Researcher: The target is a response regulatory domain-containing protein from Nitrospirota.

Target sequence: MKILVVDDNKENLKLLNIIVESGGHITILARDGEEAVETAKREIPDLILMDIRMPKMDGIEAAKILKSEQSTAKIPIIALTAYAMIEEEEKLGKEWFDGYLTKPAGVKDILEVIDEITQQKGERYDTTD

Starting minibinder sequence: GMSIYLRIRVDDETFEATVSSAEELVKFVKEVIKDFFEDEENLQRALELLDDEETAEKIWEIAQEYYEEGQSPNKVAAAILQELLNELNQ

Computed backbone of the complex, before any changes:
Amino acid sequence: MKILVVDDNKENLKLLNIIVESGGHITILARDGEEAVETAKREIPDLILMDIRMPKMDGIEAAKILKSEQSTAKIPIIALTAYAMIEEEEKLGKEWFDGYLTKPAGVKDILEVIDEITQQKGERYDTTD
Amino acid sequence: GMSIYLRIRVDDETFEATVSSAEELVKFVKEVIKDFFEDEENLQRALELLDDEETAEKIWEIAQEYYEEGQSPNKVAAAILQELLNELNQ
Repeated sequence: MKILVVDDNKENLKLLNIIVESGGHITILARDGEEAVETAKREIPDLILMDIRMPKMDGIEAAKILKSEQSTAKIPIIALTAYAMIEEEEKLGKEWFDGYLTKPAGVKDILEVIDEITQQKGERYDTTD
Repeated sequence: GMSIYLRIRVDDETFEATVSSAEELVKFVKEVIKDFFEDEENLQRALELLDDEETAEKIWEIAQEYYEEGQSPNKVAAAILQELLNELNQ
């Protein structure tokens, strides 16, 4: 799959890229919400893995924009969230995300949630190498 | 002993090795992180952490656990890098 990974920290972004690629996926990278929106519109990824807390445009704002645009509205978005922020995120942005991962999320946890969400697409699950 | 094959791609470069000790694993990880870290201070801190015996034993334990679970070489390497980043933030 083609997965857009969004995180404002360069090293976190590299680690997430490595983790997602280890599951056999192709990654696209963005470092803030504005870049995520622009990149998603251009690349039309199969799924977005997005950190909620970012400077400038945060992940909730980016998710709202993407879900409001016809070309990107159907792309699943998984939120990466800090453990302490779960209650606030339920109030502010739960309806804009298709899944959640609580930081720190392990390699296996990240890959499992990606697999869970992609099963809803109903195509091409038998071609893993 | 146990030999663990590791393979990881960072920025279009592929690193691979078979390691059979914490010392060999540390040598491999040191090569990988030179391309992984872009901030020189973070790179230097990571290199210093890898010289710490407790850190070396911890990442060797992670490698063994993932290997025993049948995880791919890529996932083993990813888990080790994740642990190193967690240590840097402590």

Modeller: All structures and outcomes here are computational predictions, judged at the binding interface, rather than measurements.

Researcher: The binder's loop residue Ser72 only grazes the target's Ser22. Is the target predicted to be bound less tightly after Ser72→Thr?

Modeller: No, about equally tightly. Threonine makes the same glancing contact, so its extra methyl group seems to add little. The starting sequence remains the working design.

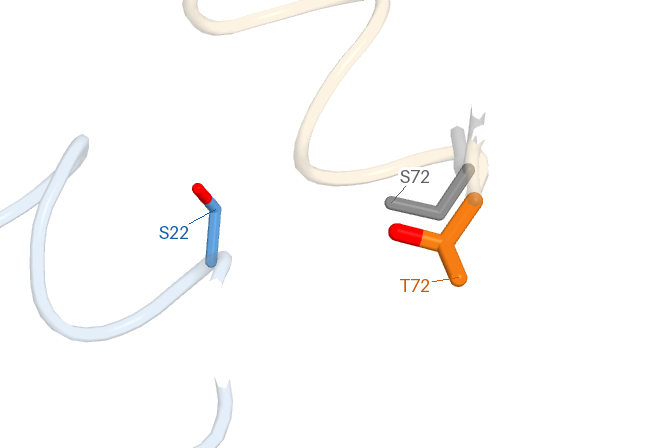
Ser72→Thr near the target's Ser22, with the old side chain gray, the new one orange and target residues blue. The close-ups each come from a single predicted structure, whose polar contacts are dashed; the text counts only contacts that most of the models share.

Researcher: Leu85, in the binder's fourth helix, rests against the target's Glu11 and Leu15. Will Leu85→Tyr let the modelled binder engage the target more strongly?

Modeller: Yes, much more strongly. Tyrosine keeps both contacts, lies against the target's Asn12, and hydrogen bonds to that residue's backbone and to Asn9. Binder residues Glu38 and Asp39 also gain backbone hydrogen bonds to Glu11. A ring with a hydroxyl probably suits this partly greasy, partly polar patch. Tyr85 joins the working design.

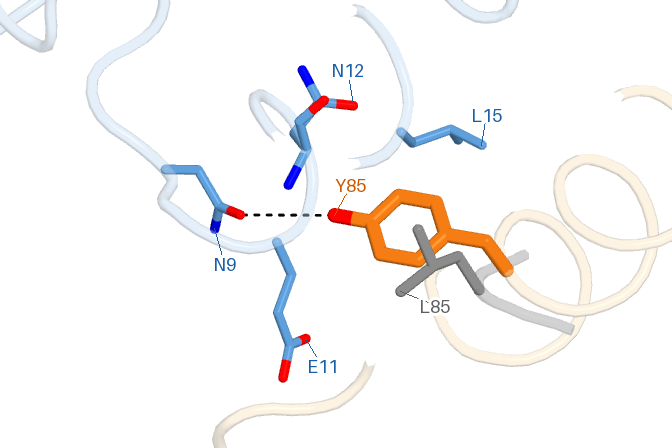
Leu85→Tyr with the target's Asn9, Glu11, Asn12 and Leu15.

Researcher: Besides Ser72, the binder's Lys75 in the fourth helix meets the target's Ser22, and it also touches Leu111. Determine whether predicted binding rises after Ser72→Phe with Lys75→Arg.

Modeller: No, it falls. Arginine keeps both contacts and adds a hydrogen bond to Ser22's backbone, while phenylalanine finds no lasting partner. The contacts don't explain the drop, and the pair is set aside.

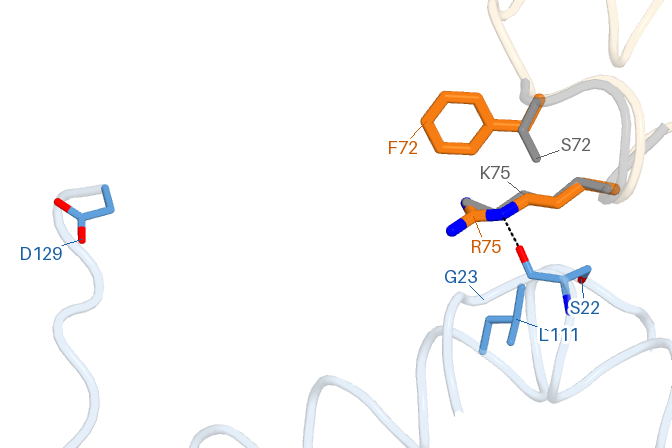
Lys75→Arg and Ser72→Phe with the target's Ser22 and Leu111.

Researcher: The binder's loop residue Glu38 forms salt bridges with the target's Lys10 and Lys14 and touches Glu11. Ala78, in the fourth helix, sits against the target's Ile19. Is the target expected to be bound less tightly after Glu38→Asp with Ala78→Gly?

Modeller: Yes, far less tightly. Aspartate keeps the salt bridges but packs less, glycine loses Ile19, and the binder's Tyr85 loses its hydrogen bond to Asn12. Glycine may leave a gap and loosen the helix, though the shorter acid could contribute. Neither is kept.

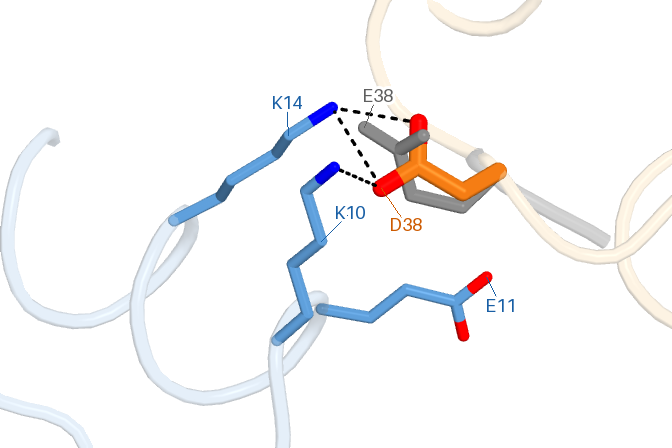
Glu38→Asp with the target's Lys10, Glu11 and Lys14.

Researcher: Arg9, on the binder's first strand, makes a salt bridge with the target's Glu21. Will Arg9→Thr, along with Ser72→Tyr at the loop's faint contact, give stronger predicted engagement?

Modeller: No, much weaker. Thr9 merely brushes the target's Ile18, Tyr72 has no consistent contact, and the binder's Glu38 loses its bridge to Lys10. The missing charge pairs are a plausible cause, but the replacements can't be separated. Both are dropped.

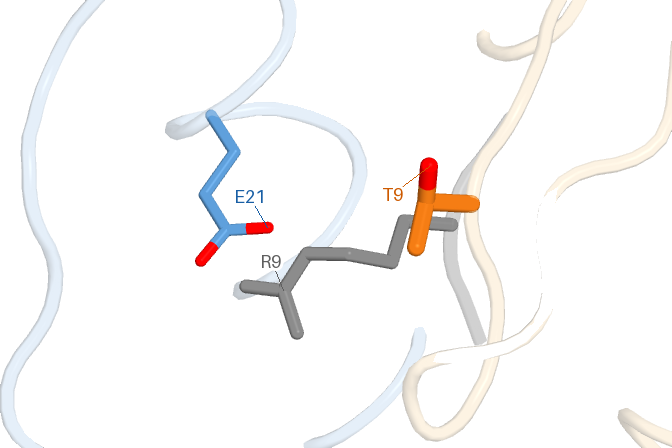
Arg9→Thr with the target's Glu21.

Researcher: Ile8, on that strand, touches the target's Ile18. Phe36, in the binder's first helix, covers the target's Lys14, Leu15 and Ile18. Determine whether computed binding rises after Ile8→Tyr with Phe36→Leu.

Modeller: No, it falls sharply. Tyr8 loses steady contact, and Leu36 packs only against Ile18, though its backbone still bonds to Lys14. The salt bridges from binder residues Arg9 and Asp11 vanish too. Reshaping this hydrophobic cluster probably unsettles its neighbours, and the working design stands.

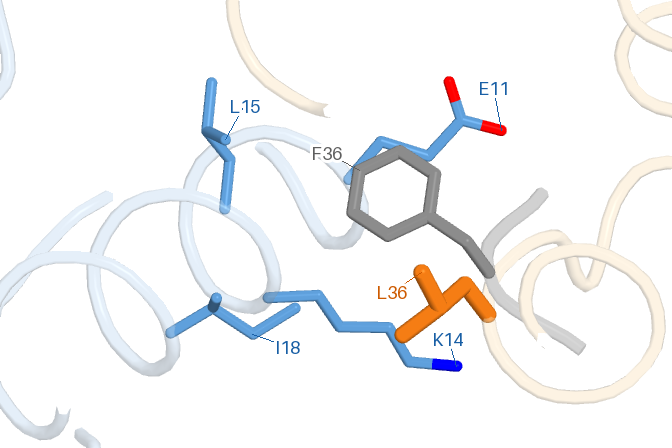
Phe36→Leu with the target's Glu11, Lys14, Leu15 and Ile18.

Researcher: The binder's loop residue Gln71 hardly reaches the target's Lys108. Is the predicted hold less tight after Gln71→Tyr?

Modeller: Yes, less tight. The ring does settle against Lys108, so the contacts don't account for the decline. Gln71 stays.

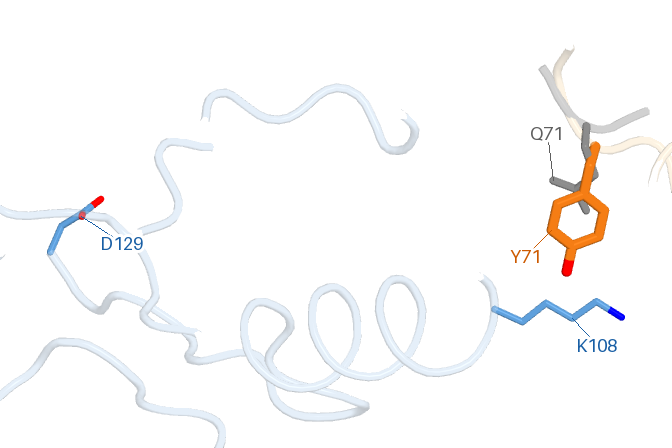
Gln71→Tyr with the target's Lys108 and Asp129.

Researcher: Tyr66, in the binder's third helix, leans on that lysine, while Lys75 touches the target's Ser22 and Leu111. Will Tyr66→His with Lys75→Leu strengthen engagement in the model?

Modeller: No, it weakens. Leucine keeps both contacts, but histidine loses Lys108. The binder's Ala78 also parts from Ile19, and Tyr85 loses its hydrogen bond to Asn12. The smaller ring may fall short, or leucine may shift the fourth helix. Neither carries forward.

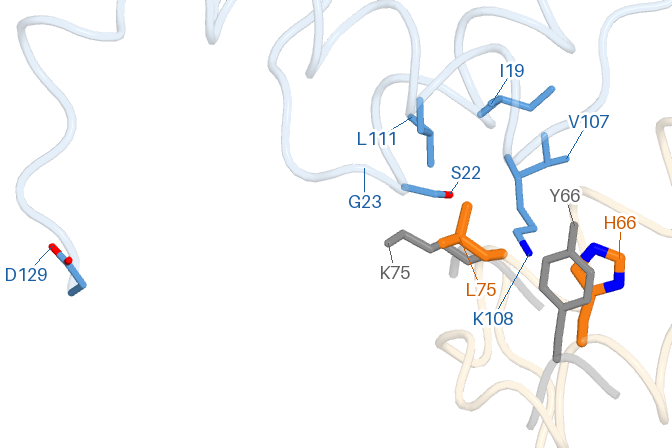
Lys75→Leu and Tyr66→His with the target's Ile19, Ser22, Lys108 and Leu111.

Researcher: The binder's loop residue Asp11 forms a salt bridge with the target's Lys14. Determine whether predicted binding rises after Asp11→Thr, paired with Ser72→Pro beside the target's Ser22.

Modeller: No, it falls. Neutral threonine only skims Lys14, and proline makes no lasting contact. Losing the charge pair likely hurts, although proline could also distort its loop. Both are discarded.

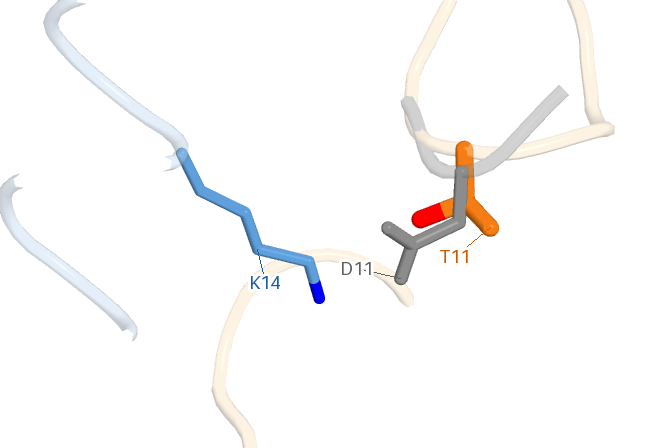
Asp11→Thr with the target's Lys14.

Researcher: With Tyr85 now in place, the binder's Ser72 still just brushes the target's Ser22. Is the target predicted to be held less tightly after Ser72→Thr?

Modeller: No, about as tightly. The contact remains marginal, suggesting that either small hydroxyl side chain serves here. Serine stays.

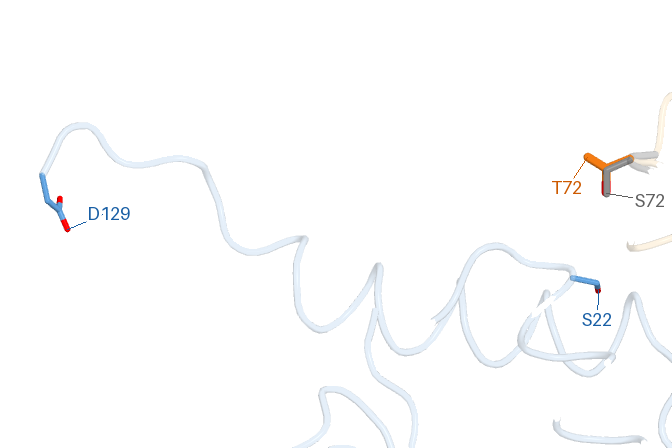
Ser72→Thr with the target's Ser22 and Asp129.

Researcher: Back to the binder's Asp11 and its bridge to the target's Lys14. Will Asp11→Tyr alone let the modelled binder engage more strongly?

Modeller: No, less strongly. Tyrosine lies along Lys14 and hydrogen bonds to it, but the salt bridge is gone, as are backbone hydrogen bonds from binder residues Asp35 and Asp39. Together with the threonine result, this suggests that the position needs a negative charge. Asp11 is retained.

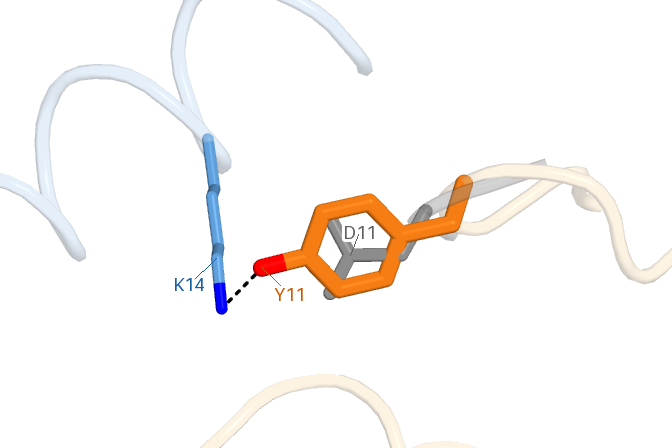
Asp11→Tyr with the target's Lys14.

Researcher: The binder's loop residue Asp39 has a backbone hydrogen bond with the target's Glu11, and Lys75 still touches the target's Ser22 and Leu111. Determine whether computed binding rises after Asp39→His with Lys75→Val.

Modeller: Yes, it rises. Histidine keeps the backbone bond, and valine touches only Ser22, so added contacts aren't the explanation. Removing a negative charge near Glu11 might ease repulsion, or compact valine might fit more comfortably. Neither can be credited alone, and both enter the working design.

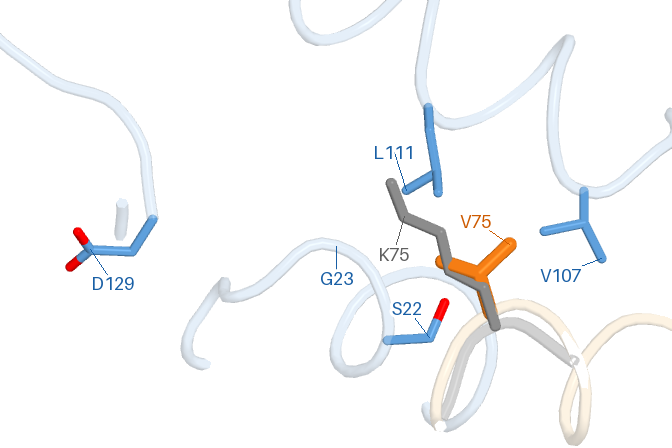
Lys75→Val with the target's Ser22, Val107 and Leu111.

Researcher: Now the binder's Val75 meets the target's Ser22, and Arg9 still pairs with the target's Glu21. Is the target expected to be bound less tightly after Arg9→Gln with Val75→Leu?

Modeller: Yes, far less tightly. Leucine additionally reaches the target's Val107, but glutamine loses the salt bridge. Binder residues Glu38, Ala78 and Leu81 also lose their links to Lys10, Ile19 and Leu15, respectively. Both designs with Leu75 lose the Ile19 contact, hinting at crowding, and both without Arg9 fare badly, so either replacement may be responsible. Neither is adopted.

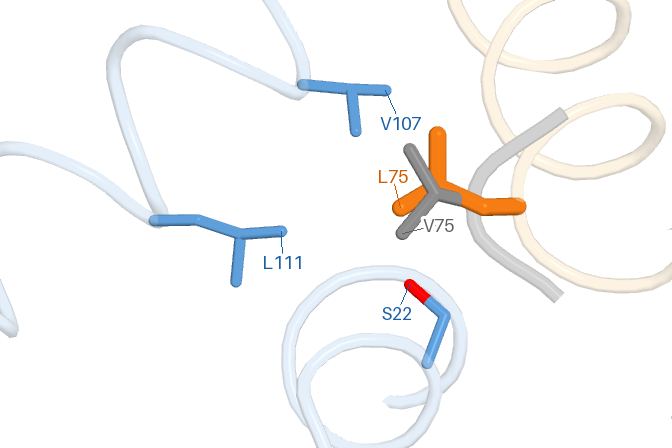
Val75→Leu with the target's Ser22, Val107 and Leu111.

Researcher: The binder's Tyr85 lies against the target's Glu11, Asn12 and Leu15, bonding to Asn12's backbone. Will the reversal Tyr85→Leu give stronger predicted engagement?

Modeller: No, weaker. Leucine touches only Leu15, and the binder's Glu38 loses its bridge to Lys10. This supports the idea that tyrosine's reach and hydroxyl help secure this end of the interface. Tyr85 remains.

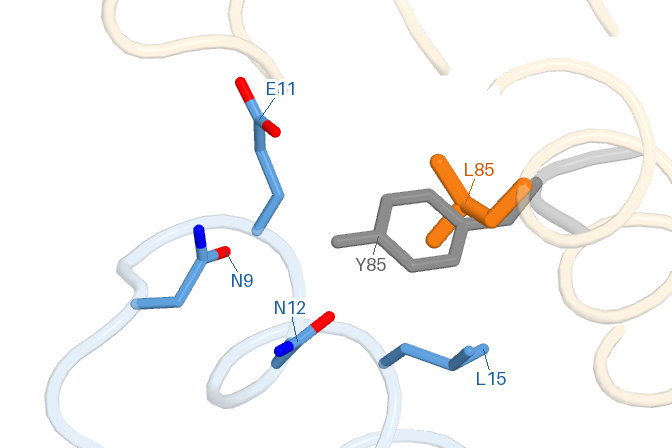
Tyr85→Leu with the target's Asn9, Glu11, Asn12 and Leu15.

Researcher: The binder's Gln71 and Ser72 only graze the target's Lys108 and Ser22, respectively. Determine whether modelled binding rises after Gln71→Tyr with Ser72→Thr.

Modeller: No, it stays about flat. Tyrosine rests against Lys108, threonine remains peripheral, and the binder's Val75 picks up Leu111. These edge contacts apparently add little, so the working design is unchanged.

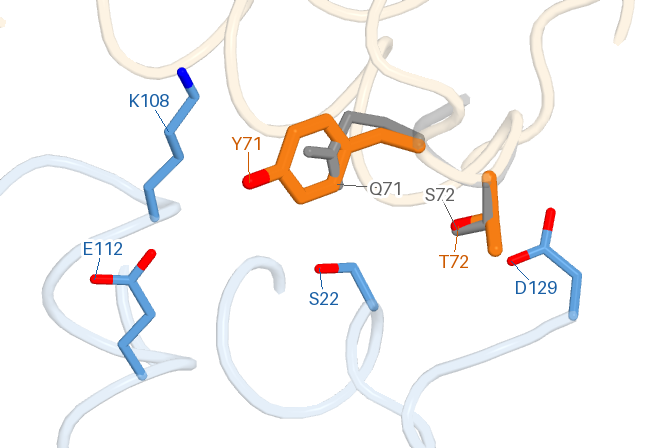
Gln71→Tyr and Ser72→Thr with the target's Ser22, Lys108 and Glu112.

Researcher: Leu81, in the binder's fourth helix, meets the target's Leu15, and Tyr66 lies against the target's Lys108. Is the predicted hold less tight after Tyr66→Lys with Leu81→Asn?

Modeller: Yes, much less tight. The complex has no reliably predicted arrangement, so new contacts can't be described. Lysine could repel Lys108, and polar asparagine could disrupt hydrophobic packing, but both ideas are conjecture. The pair is rejected.

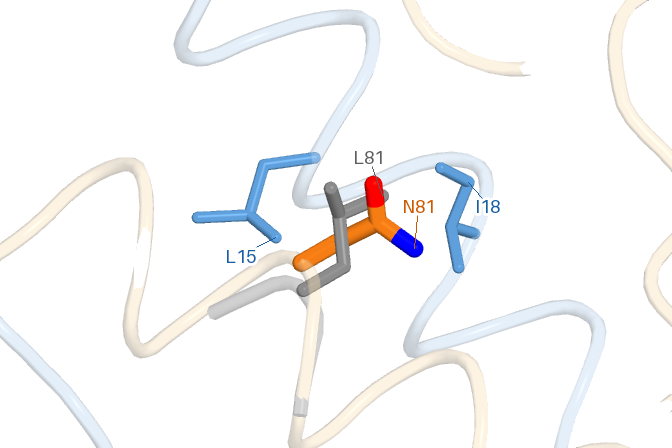
Leu81→Asn with the target's Leu15 and Ile18.

Researcher: Asn74, in the binder's fourth helix, touches the target's Ser22, which Ser72 skims. Will Ser72→Thr with Asn74→Ala let the modelled binder engage more strongly?

Modeller: No, about as strongly. Alanine still meets Ser22, and threonine's contact stays faint, so asparagine's amide looks dispensable. Neither is taken forward.

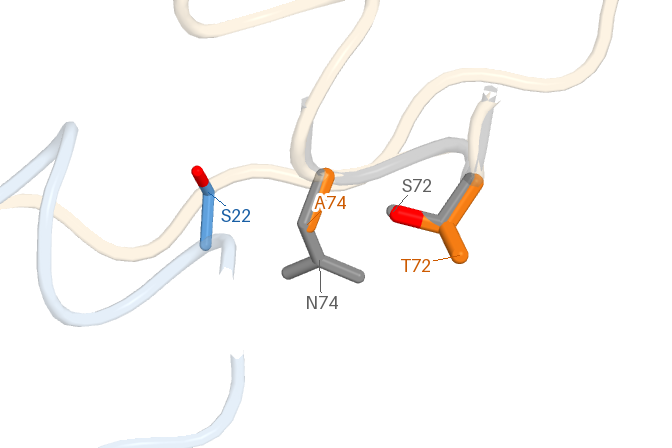
Asn74→Ala and Ser72→Thr with the target's Ser22.

Researcher: The binder's Gln71 still just reaches the target's Lys108. Determine whether predicted binding rises after Gln71→Tyr alone, now with His39 and Val75 present.

Modeller: No, it stays roughly level. The ring again lies against Lys108, and the binder's Val75 gains Leu111. The same replacement was unfavourable earlier, so its effect seems to depend on context, but in no case does it bring a gain. Gln71 stays.

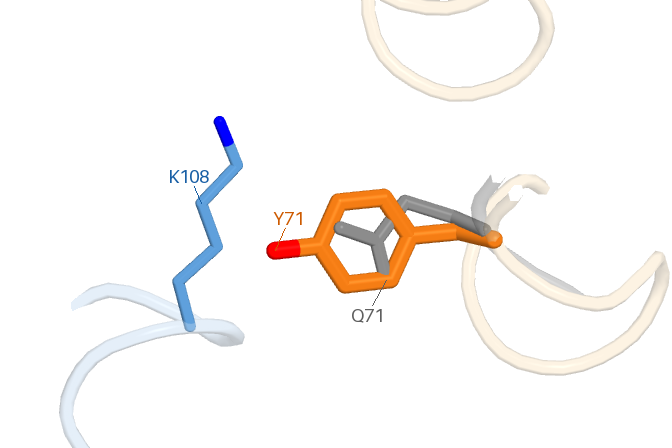
Gln71→Tyr with the target's Lys108.

Researcher: Which design comes out best overall?

Modeller: The working design with Leu85→Tyr, Asp39→His and Lys75→Val. It is predicted to bind far better than the start, with a confidently modelled interface.

Final sequence: GMSIYLRIRVDDETFEATVSSAEELVKFVKEVIKDFFEHEENLQRALELLDDEETAEKIWEIAQEYYEEGQSPNVVAAAILQELYNELNQ

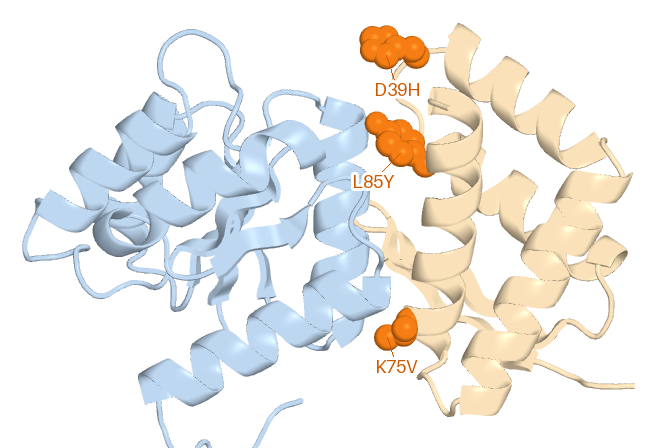
The whole final complex, with the target pale blue, the binder pale orange and side chains that differ from the start as orange spheres.

Researcher: What does this target want from a binder?

Modeller: The predictions favour hydrophobic cover for the target's Leu15, Ile18 and Ile19, supplied by the binder's Ile8, Phe36, Ala78 and Leu81. The clearest single gain is tyrosine at binder position 85, which extends that packing and hydrogen bonds to the target's Asn12. The binder's Gln82 links to the target's backbone at Ala105 and Val107, though it is never varied.

Around this centre, they favour complementary charges: binder Arg9 for target Glu21, binder Asp11 and Glu38 for target Lys14 and Lys10, and binder Glu69, with Tyr66 alongside, for target Lys108. His39 and Val75 are favoured as a pair, while small side chains suffice at binder positions 72 and 74.

They argue against neutralising the salt bridges, shrinking the hydrophobic residues or making them polar, although much of that evidence comes from paired replacements. Extra bulk at binder positions 71 and 72 brings no predicted benefit, even when it adds a contact.